The target is septicolysin, and the binder is a nanobody of 125 residues. Every structure described here, and every gain, loss or absence of effect, is a computational estimate; nothing has been measured, and whether any of these designs really binds is unknown. Numbering runs sequentially along each chain and does not follow an antibody scheme.

Target sequence: MKLAEALLLRSDQQKKIISLKQRINANVLVQDGDKPSEDPNELLKQVFSLIQEFQKLSYAIHETNALTKLNDGRSLLALLSLRDELVEQHKTLTTAISNTSRESDRYSTREIKWHKVIPVSSLQKQADDISLKLRDLNVLIQSNNWKIDLIGA

Starting binder sequence: EVQLQASGGGFVQPGGSLRLSCAASGYTFAIDNVGWFRQAPGKEREFVSAIIGPSKVETYYADSVKGRFTISRDNSKNTVYLQMNSLRAEDTATYYCAPLGGLDSDNYEDDYLYWGQGTQVTVSS

Folding the sequences together gives this model.
Amino acid sequence: MKLAEALLLRSDQQKKIISLKQRINANVLVQDGDKPSEDPNELLKQVFSLIQEFQKLSYAIHETNALTKLNDGRSLLALLSLRDELVEQHKTLTTAISNTSRESDRYSTREIKWHKVIPVSSLQKQADDISLKLRDLNVLIQSNNWKIDLIGA
Amino acid sequence: EVQLQASGGGFVQPGGSLRLSCAASGYTFAIDNVGWFRQAPGKEREFVSAIIGPSKVETYYADSVKGRFTISRDNSKNTVYLQMNSLRAEDTATYYCAPLGGLDSDNYEDDYLYWGQGTQVTVSS
């Protein structure tokens, strides 16, 4: 299977695991004289089997990310690490911008002035530049996910 | 948070055609990488088609739809289309579109698919 297909399957497994956990939690305590709608022992068997499948798939995905080399000699893992760096930088900039425009500084004492230490336009330009890098990087990652075969499949 | 809206479903006879639309709202680059998926009652969700890249377009299809379905993008309308030809009863499902990847997704976590309501396609005589 392609790496992209494996990622989609892992996502669906994770949602099933979440759903099974919620169903277990809804059925482990009932009022005296009532019966649970589902047997929590059977749900536990199902979720443990699915967790094992999820971990096997996750291991194969991690192995594929680390061992697959692109044309420029970088691994897919290196591209993902760069993406994480850019995402964190983008979050830092957007959070800083959000804090330059907080309305909570408008109270009864109207003589207090607030000073923007960094121009919002400078922060916004840096965030926009990172967004474009993330766009290009995401296209590269997605393209490779659809070309690369999952290791051990 | 990402708002891709699937539409254009309906009832169609076997051998007929439909075109589904996946329109983005409010999100720059949301249509750069889009996947189509479907889920029939009582079945697992399955991959249908993907379109990758804003400029150098790459397209991918599940084997069950190759040669019958065509994915495309109109950047001027901020919309991805799925042209479905030679429809069969087994194509009956709810069809969903979703962005592939994003600021909060990666190969370690969920490449997060936000499944909106989808659009129903029913192939029946």
């Amino acid at each position: 299977m392609k790496l992209a297909e494996a990622l989609l399957l892992r996502s669906d497994q994770q949602k099933k695991i979440i759903s099974l956990k919620q169903r277990i939690n809804a059925n482990v305590l009932v009022q005296d004289g009532d019966k649970p709608s589902e047997d929590p022992n059977e749900l536990l068997k199902q979720v443990f089997s699915l967790i094992q499948e999820f971990q096997k798939l996750s291991y194969a995905i991690h192995e594929t990310n680390a061992l697959t080399k692109l044309n420029d000699g970088r691994s897919l893992l290196a591209l993902l690490s760069l993406r994480d760096e850019l995402v964190e930088q983008h979050k830092t900039l957007t959070t800083a911008i959000s804090n330059t425009s907080r309305e909570s500084d408008r109270y009864s004492t109207r003589e207090i002035k607030w000073h923007k230490v960094i121009p919002v336009s400078s922060l916004q330009k840096q965030a926009d530049d990172i967004s474009l890098k993330l766009r290009d990087l995401n296209v590269l990652i997605q393209s490779n996910n659809w070309k690369i075969d999952l290791i051990g499949a | 948070e990402v708002q891709l809206q699937a539409s254009g479903g309906g009832f169609v006879q076997p051998g007929g055609s439909l075109r589904l639309s996946c329109a983005a709202s409010g999100y720059t680059f949301a249509i750069d990488n889009v996947g189509w998926f479907r889920q029939a009652p009582g079945k697992e969700r399955e991959f249908v088609s993907a379109i990758i890249g804003p400029s150098k377009v790459e397209t991918y299809y599940a084997d069950s739809v190759k040669g019958r379905f065509t994915i495309s993008r109109d950047n001027s309308k901020n919309t991805v289309y799925l042209q479905m030809n030679s429809l069969r009863a087994e194509d009956t499902a709810t069809y969903y579109c979703a962005p592939l990847g994003g600021l909060d997704s990666d190969n370690y976590e969920d490449d997060y698919l936000y499944w909106g309501q989808g659009t129903q396609v029913t192939v029946s005589s």

The modelled site lies on helices of the target. One part, from A4 to K15, mixes leucines with the charged residues R10, D12 and K15. Another, from R135 to K147, presents V139, Q142, S143 and the broad aromatic ring of W146, with R135 and K147 supplying positive charge. R83 adds a further positive charge nearby.

In the starting model, binder residues F47, A50, I52, Y60 and L100 all lie against target W146. I52 also touches target Q142 and S143, and N33 in CDR1 contacts Q142. Binder E58 forms a salt bridge with target K147 and a hydrogen bond with S143, while binder D32 forms a salt bridge with target R135. F37 meets target L8, and Y112 in CDR3 rests against target K15. This starting design serves as the running best at the outset.

Trial 1 makes the change A50L in CDR2. What it does to predicted binding, relative to the running best, is reduce it by a large margin. A50 is a small residue lying against target W146; with leucine there, the model no longer places the binder on the target with any confidence. The likeliest reason is size, since leucine needs more room beside the W146 ring. The running best stays as it was.

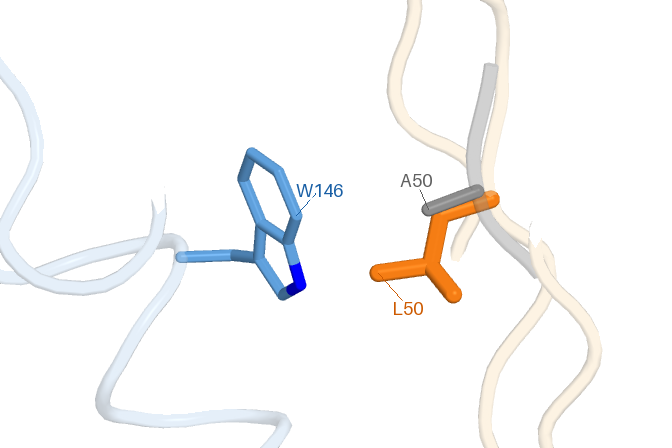
Close-up of A50L beside target W146, with the old side chain in gray, the new one in orange and the target residue in blue. In every panel, a dashed line is a polar contact in that particular model; the discussion ignores those that don't recur across predictions.

Trial 2 makes the change S105Q in CDR3. The variant is predicted to bind less strongly than the running best, by a plain margin. S105 has only marginal contact with target R83, and the glutamine variant has no dependable modelled pose to compare. The longer side chain may fit poorly in this loop, but the contacts do not settle the matter. The starting design remains the running best.

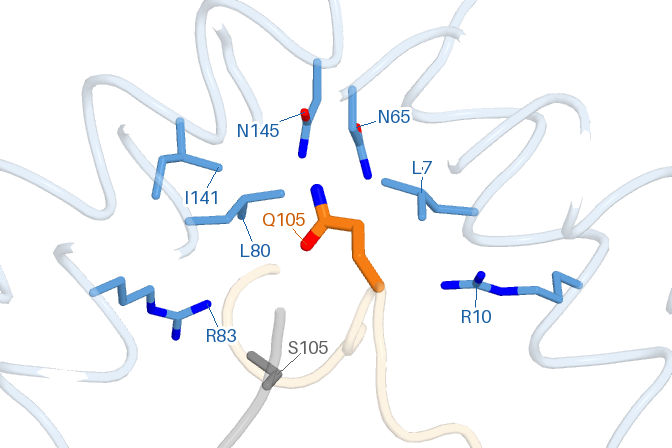
Close-up of S105Q, the variant laid onto the earlier design's pose, near target residues R10, R83, I141 and N145.

Trial 3 makes the change F29D in CDR1. It is likely an improvement, and a plain one in the prediction. F29 lies against target L132 and R135; D29 gives up L132 but keeps its contact with R135. A negative charge probably suits the positively charged R135 better than an aromatic ring does, although no salt bridge from D29 is modelled. The design carrying D29 becomes the running best.

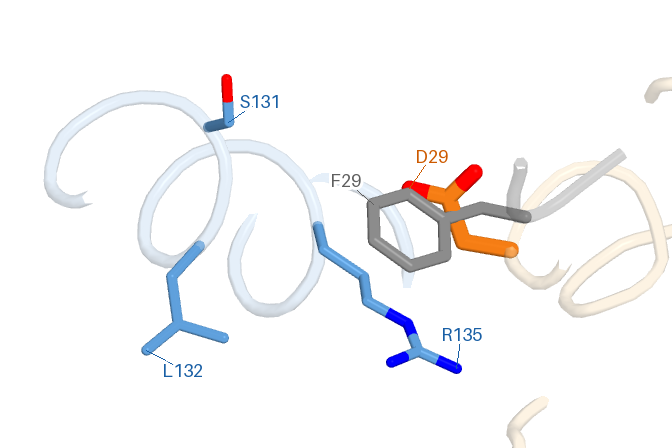
Close-up of F29D near target residues S131, L132 and R135.

Trial 4 combines E58Y + D106Q + L113W. The predicted affinity of this variant trails that of the running best by a wide margin. In the running best, E58 pairs with target K147 and hydrogen-bonds to S143, D106 forms a salt bridge with target R10, and L113 comes only marginally near target K15. No reliable pose survives the three changes. Two of them remove negative charges that face positive ones, a plausible cause, but the trial cannot divide the loss among them. The running best is retained.

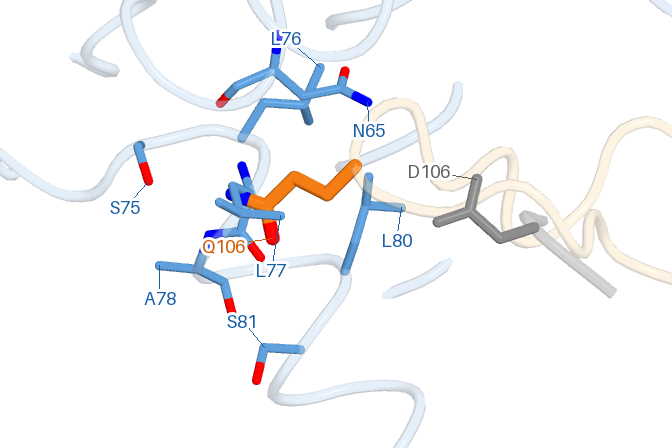
Close-up of D106Q, the variant laid onto the earlier design's pose, near target residues N65, L77, L80 and S81.

Trial 5 makes the change Y108W in CDR3. What it does to predicted binding, relative to the running best, is reduce it plainly. Y108 has only a marginal contact with target Q14. W108 lies against target Q14 and F54, its backbone hydrogen-bonds to Q14, and L103 elsewhere in the loop gains contact with target L7. The variant therefore gains contacts yet is predicted to be weaker, and the contacts do not explain why. The running best does not change.

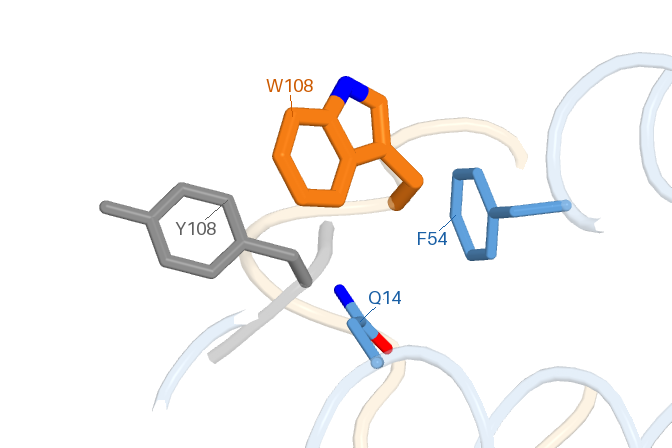
Close-up of Y108W, the old binder laid onto the new pose, near target residues Q14 and F54.

Trial 6 makes the change D29Y, at the CDR1 position altered in trial 3. The variant is predicted to bind less strongly than the running best, again by a plain margin. Both D29 and Y29 touch target R135, so the contact itself persists. What disappears is the negative charge beside a positive one, which is the likely reason for the loss. D29 stays in the running best.

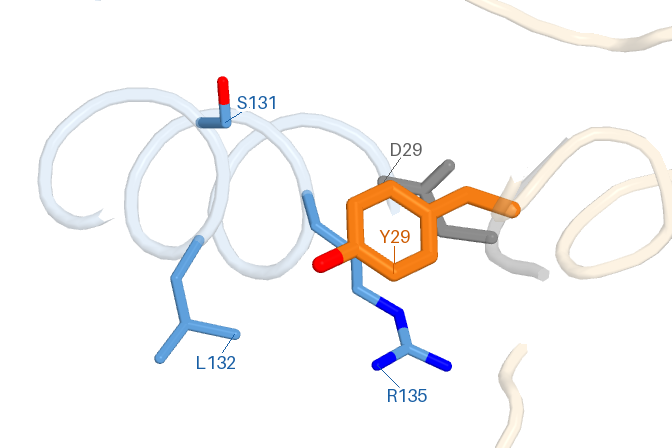
Close-up of D29Y near target residues S131, L132 and R135.

Trial 7 combines A50Y + L100P + L103P. It is likely a setback, and a large one in the prediction. Before the changes, A50 lies against target W146, L100 against target Q142, and L103 against target L8, with the L103 backbone also hydrogen-bonded to R10. Afterward the model offers no trustworthy placement. Tyrosine is far bulkier than alanine, which may matter at position 50 as it seems to in trial 1, but the share due to each proline is unknown. The running best stands.

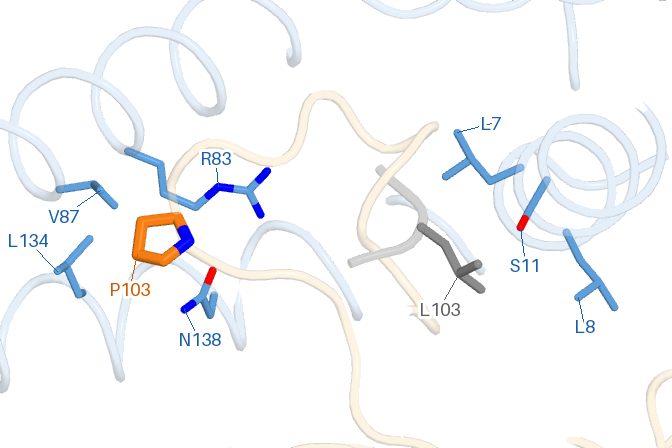
Close-up of L103P, the variant laid onto the earlier design's pose, near target residues L7, L8, R83 and V87.

Trial 8 combines N33M + S105Y + Y112N. The predicted affinity of this variant trails that of the running best by a wide margin. N33 in CDR1 touches target V139 and Q142, the S105 backbone hydrogen-bonds to target R10, and Y112 lies against target K15. None of these contacts can be traced in the variant, whose pose is too uncertain. Methionine removes a polar group near Q142, a possible contributor among three. The running best is kept.

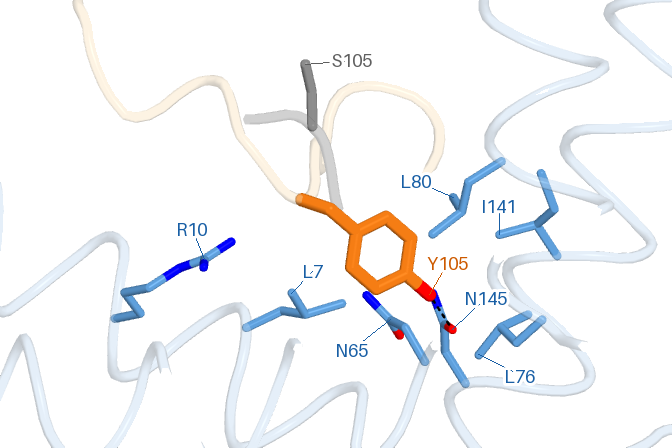
Close-up of S105Y near target residues L7, R10, I141 and N145.

Trial 9 makes the change D29A. What it does to predicted binding, relative to the running best, is reduce it by a plain margin. A29 still touches target R135, as D29 does. Alanine is small and uncharged, tyrosine large and uncharged, and both are predicted to be weaker than aspartate here, so charge is a more likely explanation than size. D29 is retained.

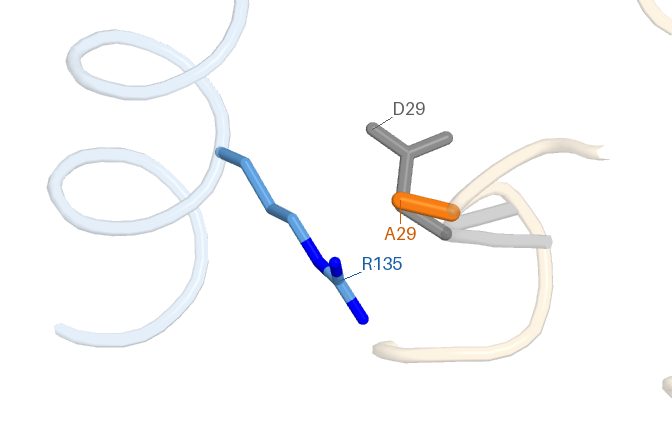
Close-up of D29A near target R135.

Trial 10 combines N33S + L100S + S105G. The variant is predicted to bind much less strongly than the running best. Here N33 contacts target V139 and Q142, L100 contacts Q142, and the S105 backbone hydrogen-bonds to target R10; the altered binder has no confident placement. All three replacements are smaller, so reduced side-chain contact is a reasonable suspicion, though no single change can be held responsible. The running best is unaltered.

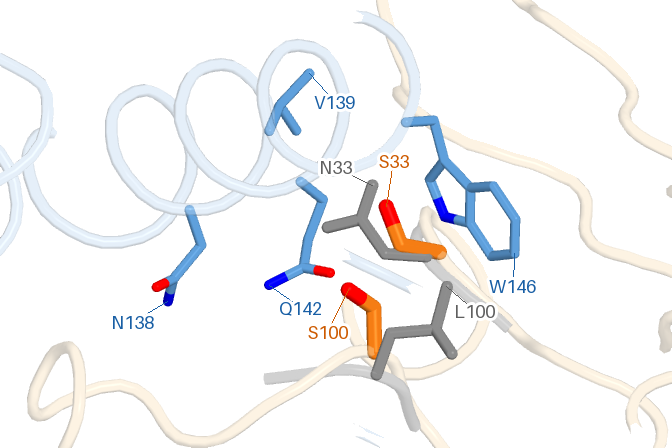
Close-up of L100S and N33S, the variant laid onto the earlier design's pose, near target residues N138, V139, Q142 and W146.

Trial 11 makes the change N33L, this time alone. It is likely a setback, and a large one in the prediction. N33 sits against target V139 and Q142, and with leucine in its place the modelled pose is lost. Leucine is similar in size to asparagine but cannot hydrogen-bond through its side chain, so the loss of polarity near Q142 is the likely problem. N33 remains in the running best.

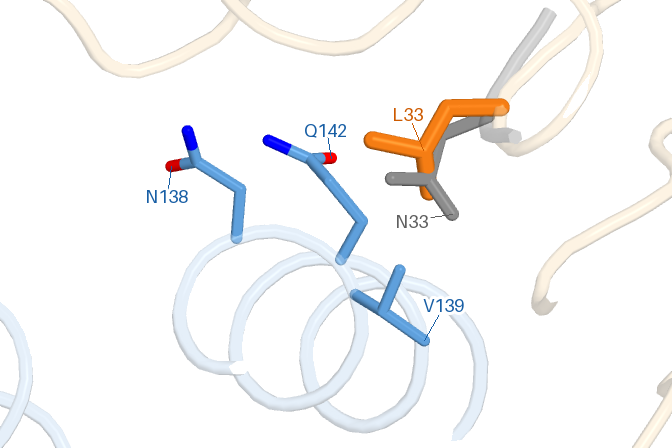
Close-up of N33L near target residues N138, V139 and Q142.

Trial 12 combines N33W + L100G + S105Y. The predicted affinity of this variant falls far short of the running best. The contacts at stake are those of N33 with target V139 and Q142, of L100 with Q142, and of the S105 backbone with R10. No dependable pose replaces them. Tryptophan is much larger than asparagine and glycine has no side chain to replace leucine's, so a poorer fit is plausible, but the contributions cannot be separated. The running best carries on.

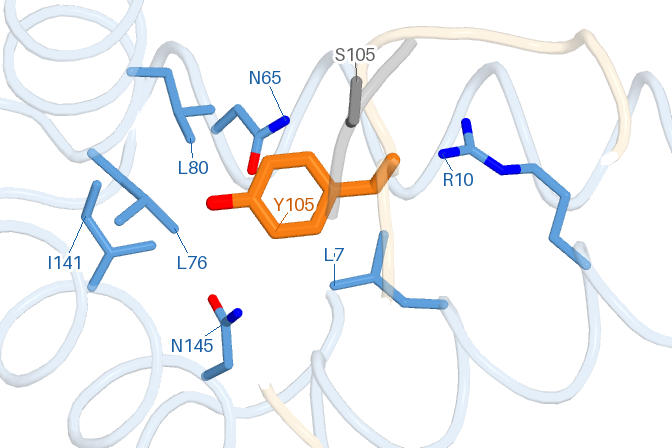
Close-up of S105Y near target residues R10, L76, L80 and N145.

Trial 13 makes the change I52L in CDR2. What it does to predicted binding, relative to the running best, is reduce it by a large margin. I52 touches target Q142, S143 and W146 together, whereas the leucine variant has no reliable modelled position. The two side chains are equally greasy and equal in size, differing only in where they branch, so shape is the probable reason. I52 is kept.

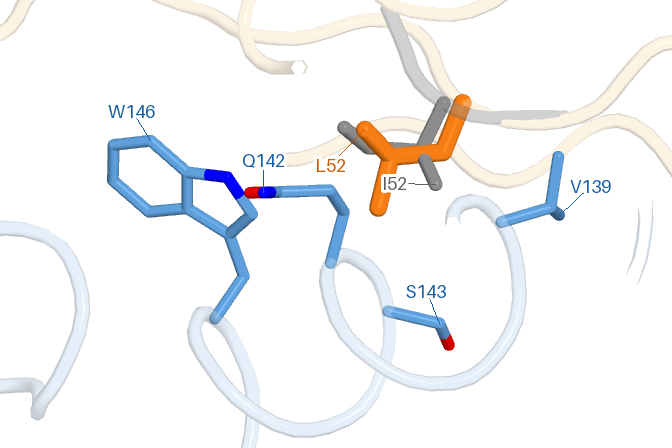
Close-up of I52L near target residues V139, Q142, S143 and W146.

Trial 14 combines I52V + L103A + Y112L. The variant is predicted to bind far less strongly than the running best. I52 spans target Q142, S143 and W146, L103 contacts L8 and has its backbone hydrogen-bonded to R10, and Y112 lies against K15. The variant's pose is too uncertain to show what remains. Valine and alanine both offer less hydrophobic surface than the residues they replace, a possible cause that this combination cannot confirm. The running best holds.

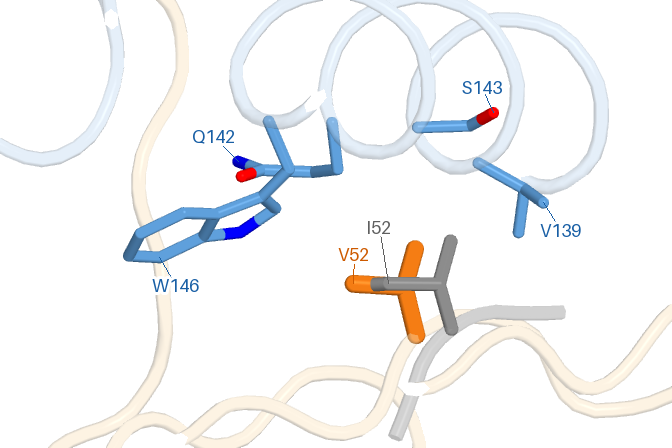
Close-up of I52V near target residues V139, Q142, S143 and W146.

Trial 15 combines N33D + Y112L + L113F. It is likely a setback, and a large one in the prediction. N33 contacts target V139 and Q142, Y112 lies against target K15, and L113 has only marginal contact with K15. The model finds no confident pose once they change. Y112L removes an aromatic ring from beside a positively charged side chain, which may contribute, but N33D and L113F could matter as much. The running best is unchanged.

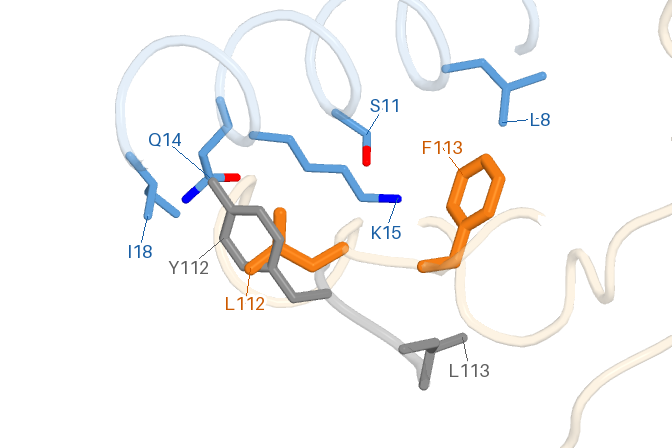
Close-up of Y112L and L113F near target residues L8, Q14, K15 and I18.

Trial 16 combines I31L + G101E + N107S. The predicted affinity of this variant plainly exceeds that of the running best. Positions 31 and 107 have no steady contact with the target before or after. G101 only grazes target R83 and Q142, while E101 lies against target N138. Elsewhere, binder D111 gains contact with target K15, but binder E44 comes near target D12, a pairing of like charges. E101 offers a polar side chain where glycine has none, a plausible source of the gain, though the three changes are not isolated. This variant becomes the running best.

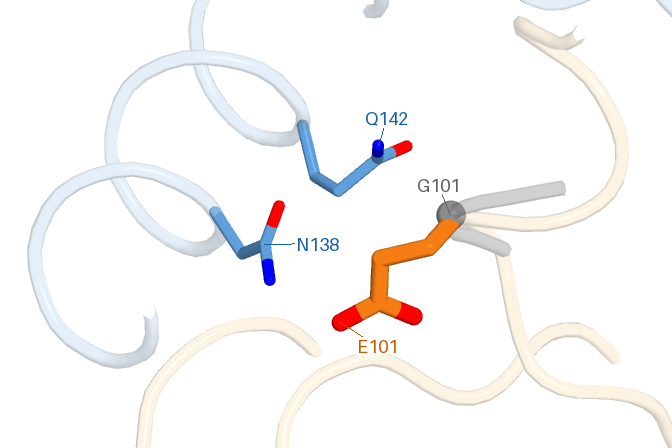
Close-up of G101E near target residues N138 and Q142.

Trial 17 makes the change Y108G. What it does to predicted binding, relative to the running best, is reduce it by a plain margin. Neither Y108 nor G108 has a steady target contact, but D111 loses its contact with target K15. Since tryptophan and glycine are both predicted to be weaker at this position, Y108 may serve mainly to shape the CDR3 loop. The running best is again retained.

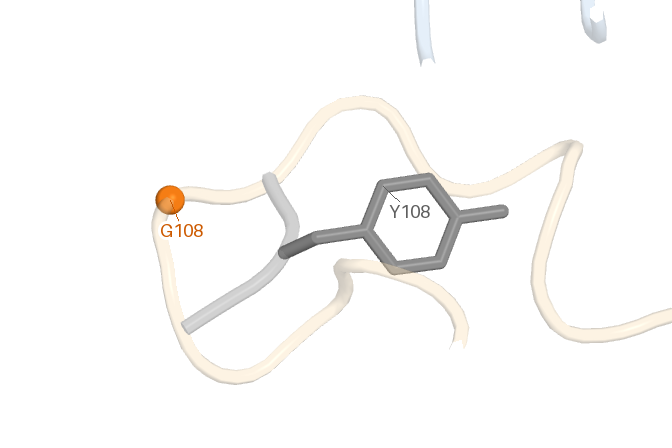
Close-up of Y108G, the old binder laid onto the new pose, with no target residue close enough to be drawn.

The best design overall is therefore the one from trial 16, which differs from the start by F29D + I31L + G101E + N107S. It is predicted to bind far better than the starting design, and its modelled interface is held with moderate confidence.

Final binder sequence: EVQLQASGGGFVQPGGSLRLSCAASGYTDALDNVGWFRQAPGKEREFVSAIIGPSKVETYYADSVKGRFTISRDNSKNTVYLQMNSLRAEDTATYYCAPLEGLDSDSYEDDYLYWGQGTQVTVSS

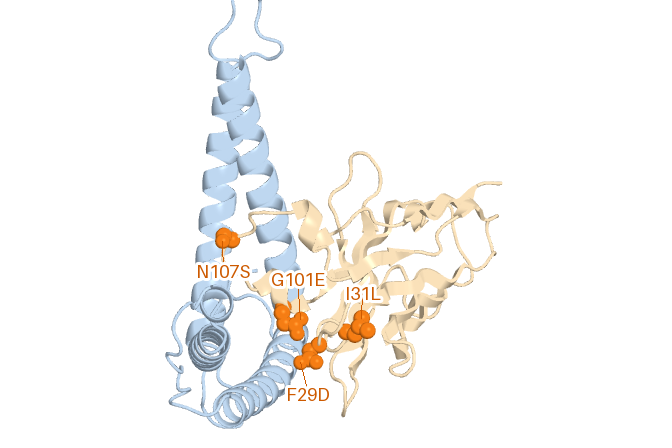
The whole final complex, with the target in pale blue, the binder in pale orange and the side chains that differ from the start as orange spheres.

Taken together, the predictions favor a binder that fits closely around target W146 and Q142 and answers the target's positive charges with acids. Position 50 calls for a small side chain against W146: leucine alone is predicted to be much weaker, and tyrosine fails in combination. Position 52 favors isoleucine across Q142, S143 and W146; leucine alone loses heavily, while valine was tried only alongside other changes. Position 33 favors asparagine beside V139 and Q142. Leucine alone is a large loss there, and methionine, serine, tryptophan and aspartate all appear in losing combinations, so being polar may not be enough.

Near target R135, aspartate at position 29 is predicted to be better than phenylalanine, tyrosine or alanine, and D32 adds a salt bridge. E58, paired with K147 and S143, looks worth keeping, though it was changed only together with other residues. The same doubt applies to L100 against Q142, L103 against L8, and Y112 against K15. D104, which pairs with R83 and hydrogen-bonds to Q142 in the final model, was never varied.

In the rest of CDR3, E101 is a promising but unisolated addition beside N138. S105 is best left alone, since glutamine there is predicted to be weaker, and so is Y108, even though it has little contact of its own. What to avoid is extra bulk against W146, loss of the acid facing R135, and the assumption that more contacts mean stronger binding, which Y108W contradicts in these predictions. The closeness of E44 to target D12 remains a possible weakness of the final design, and it is untested.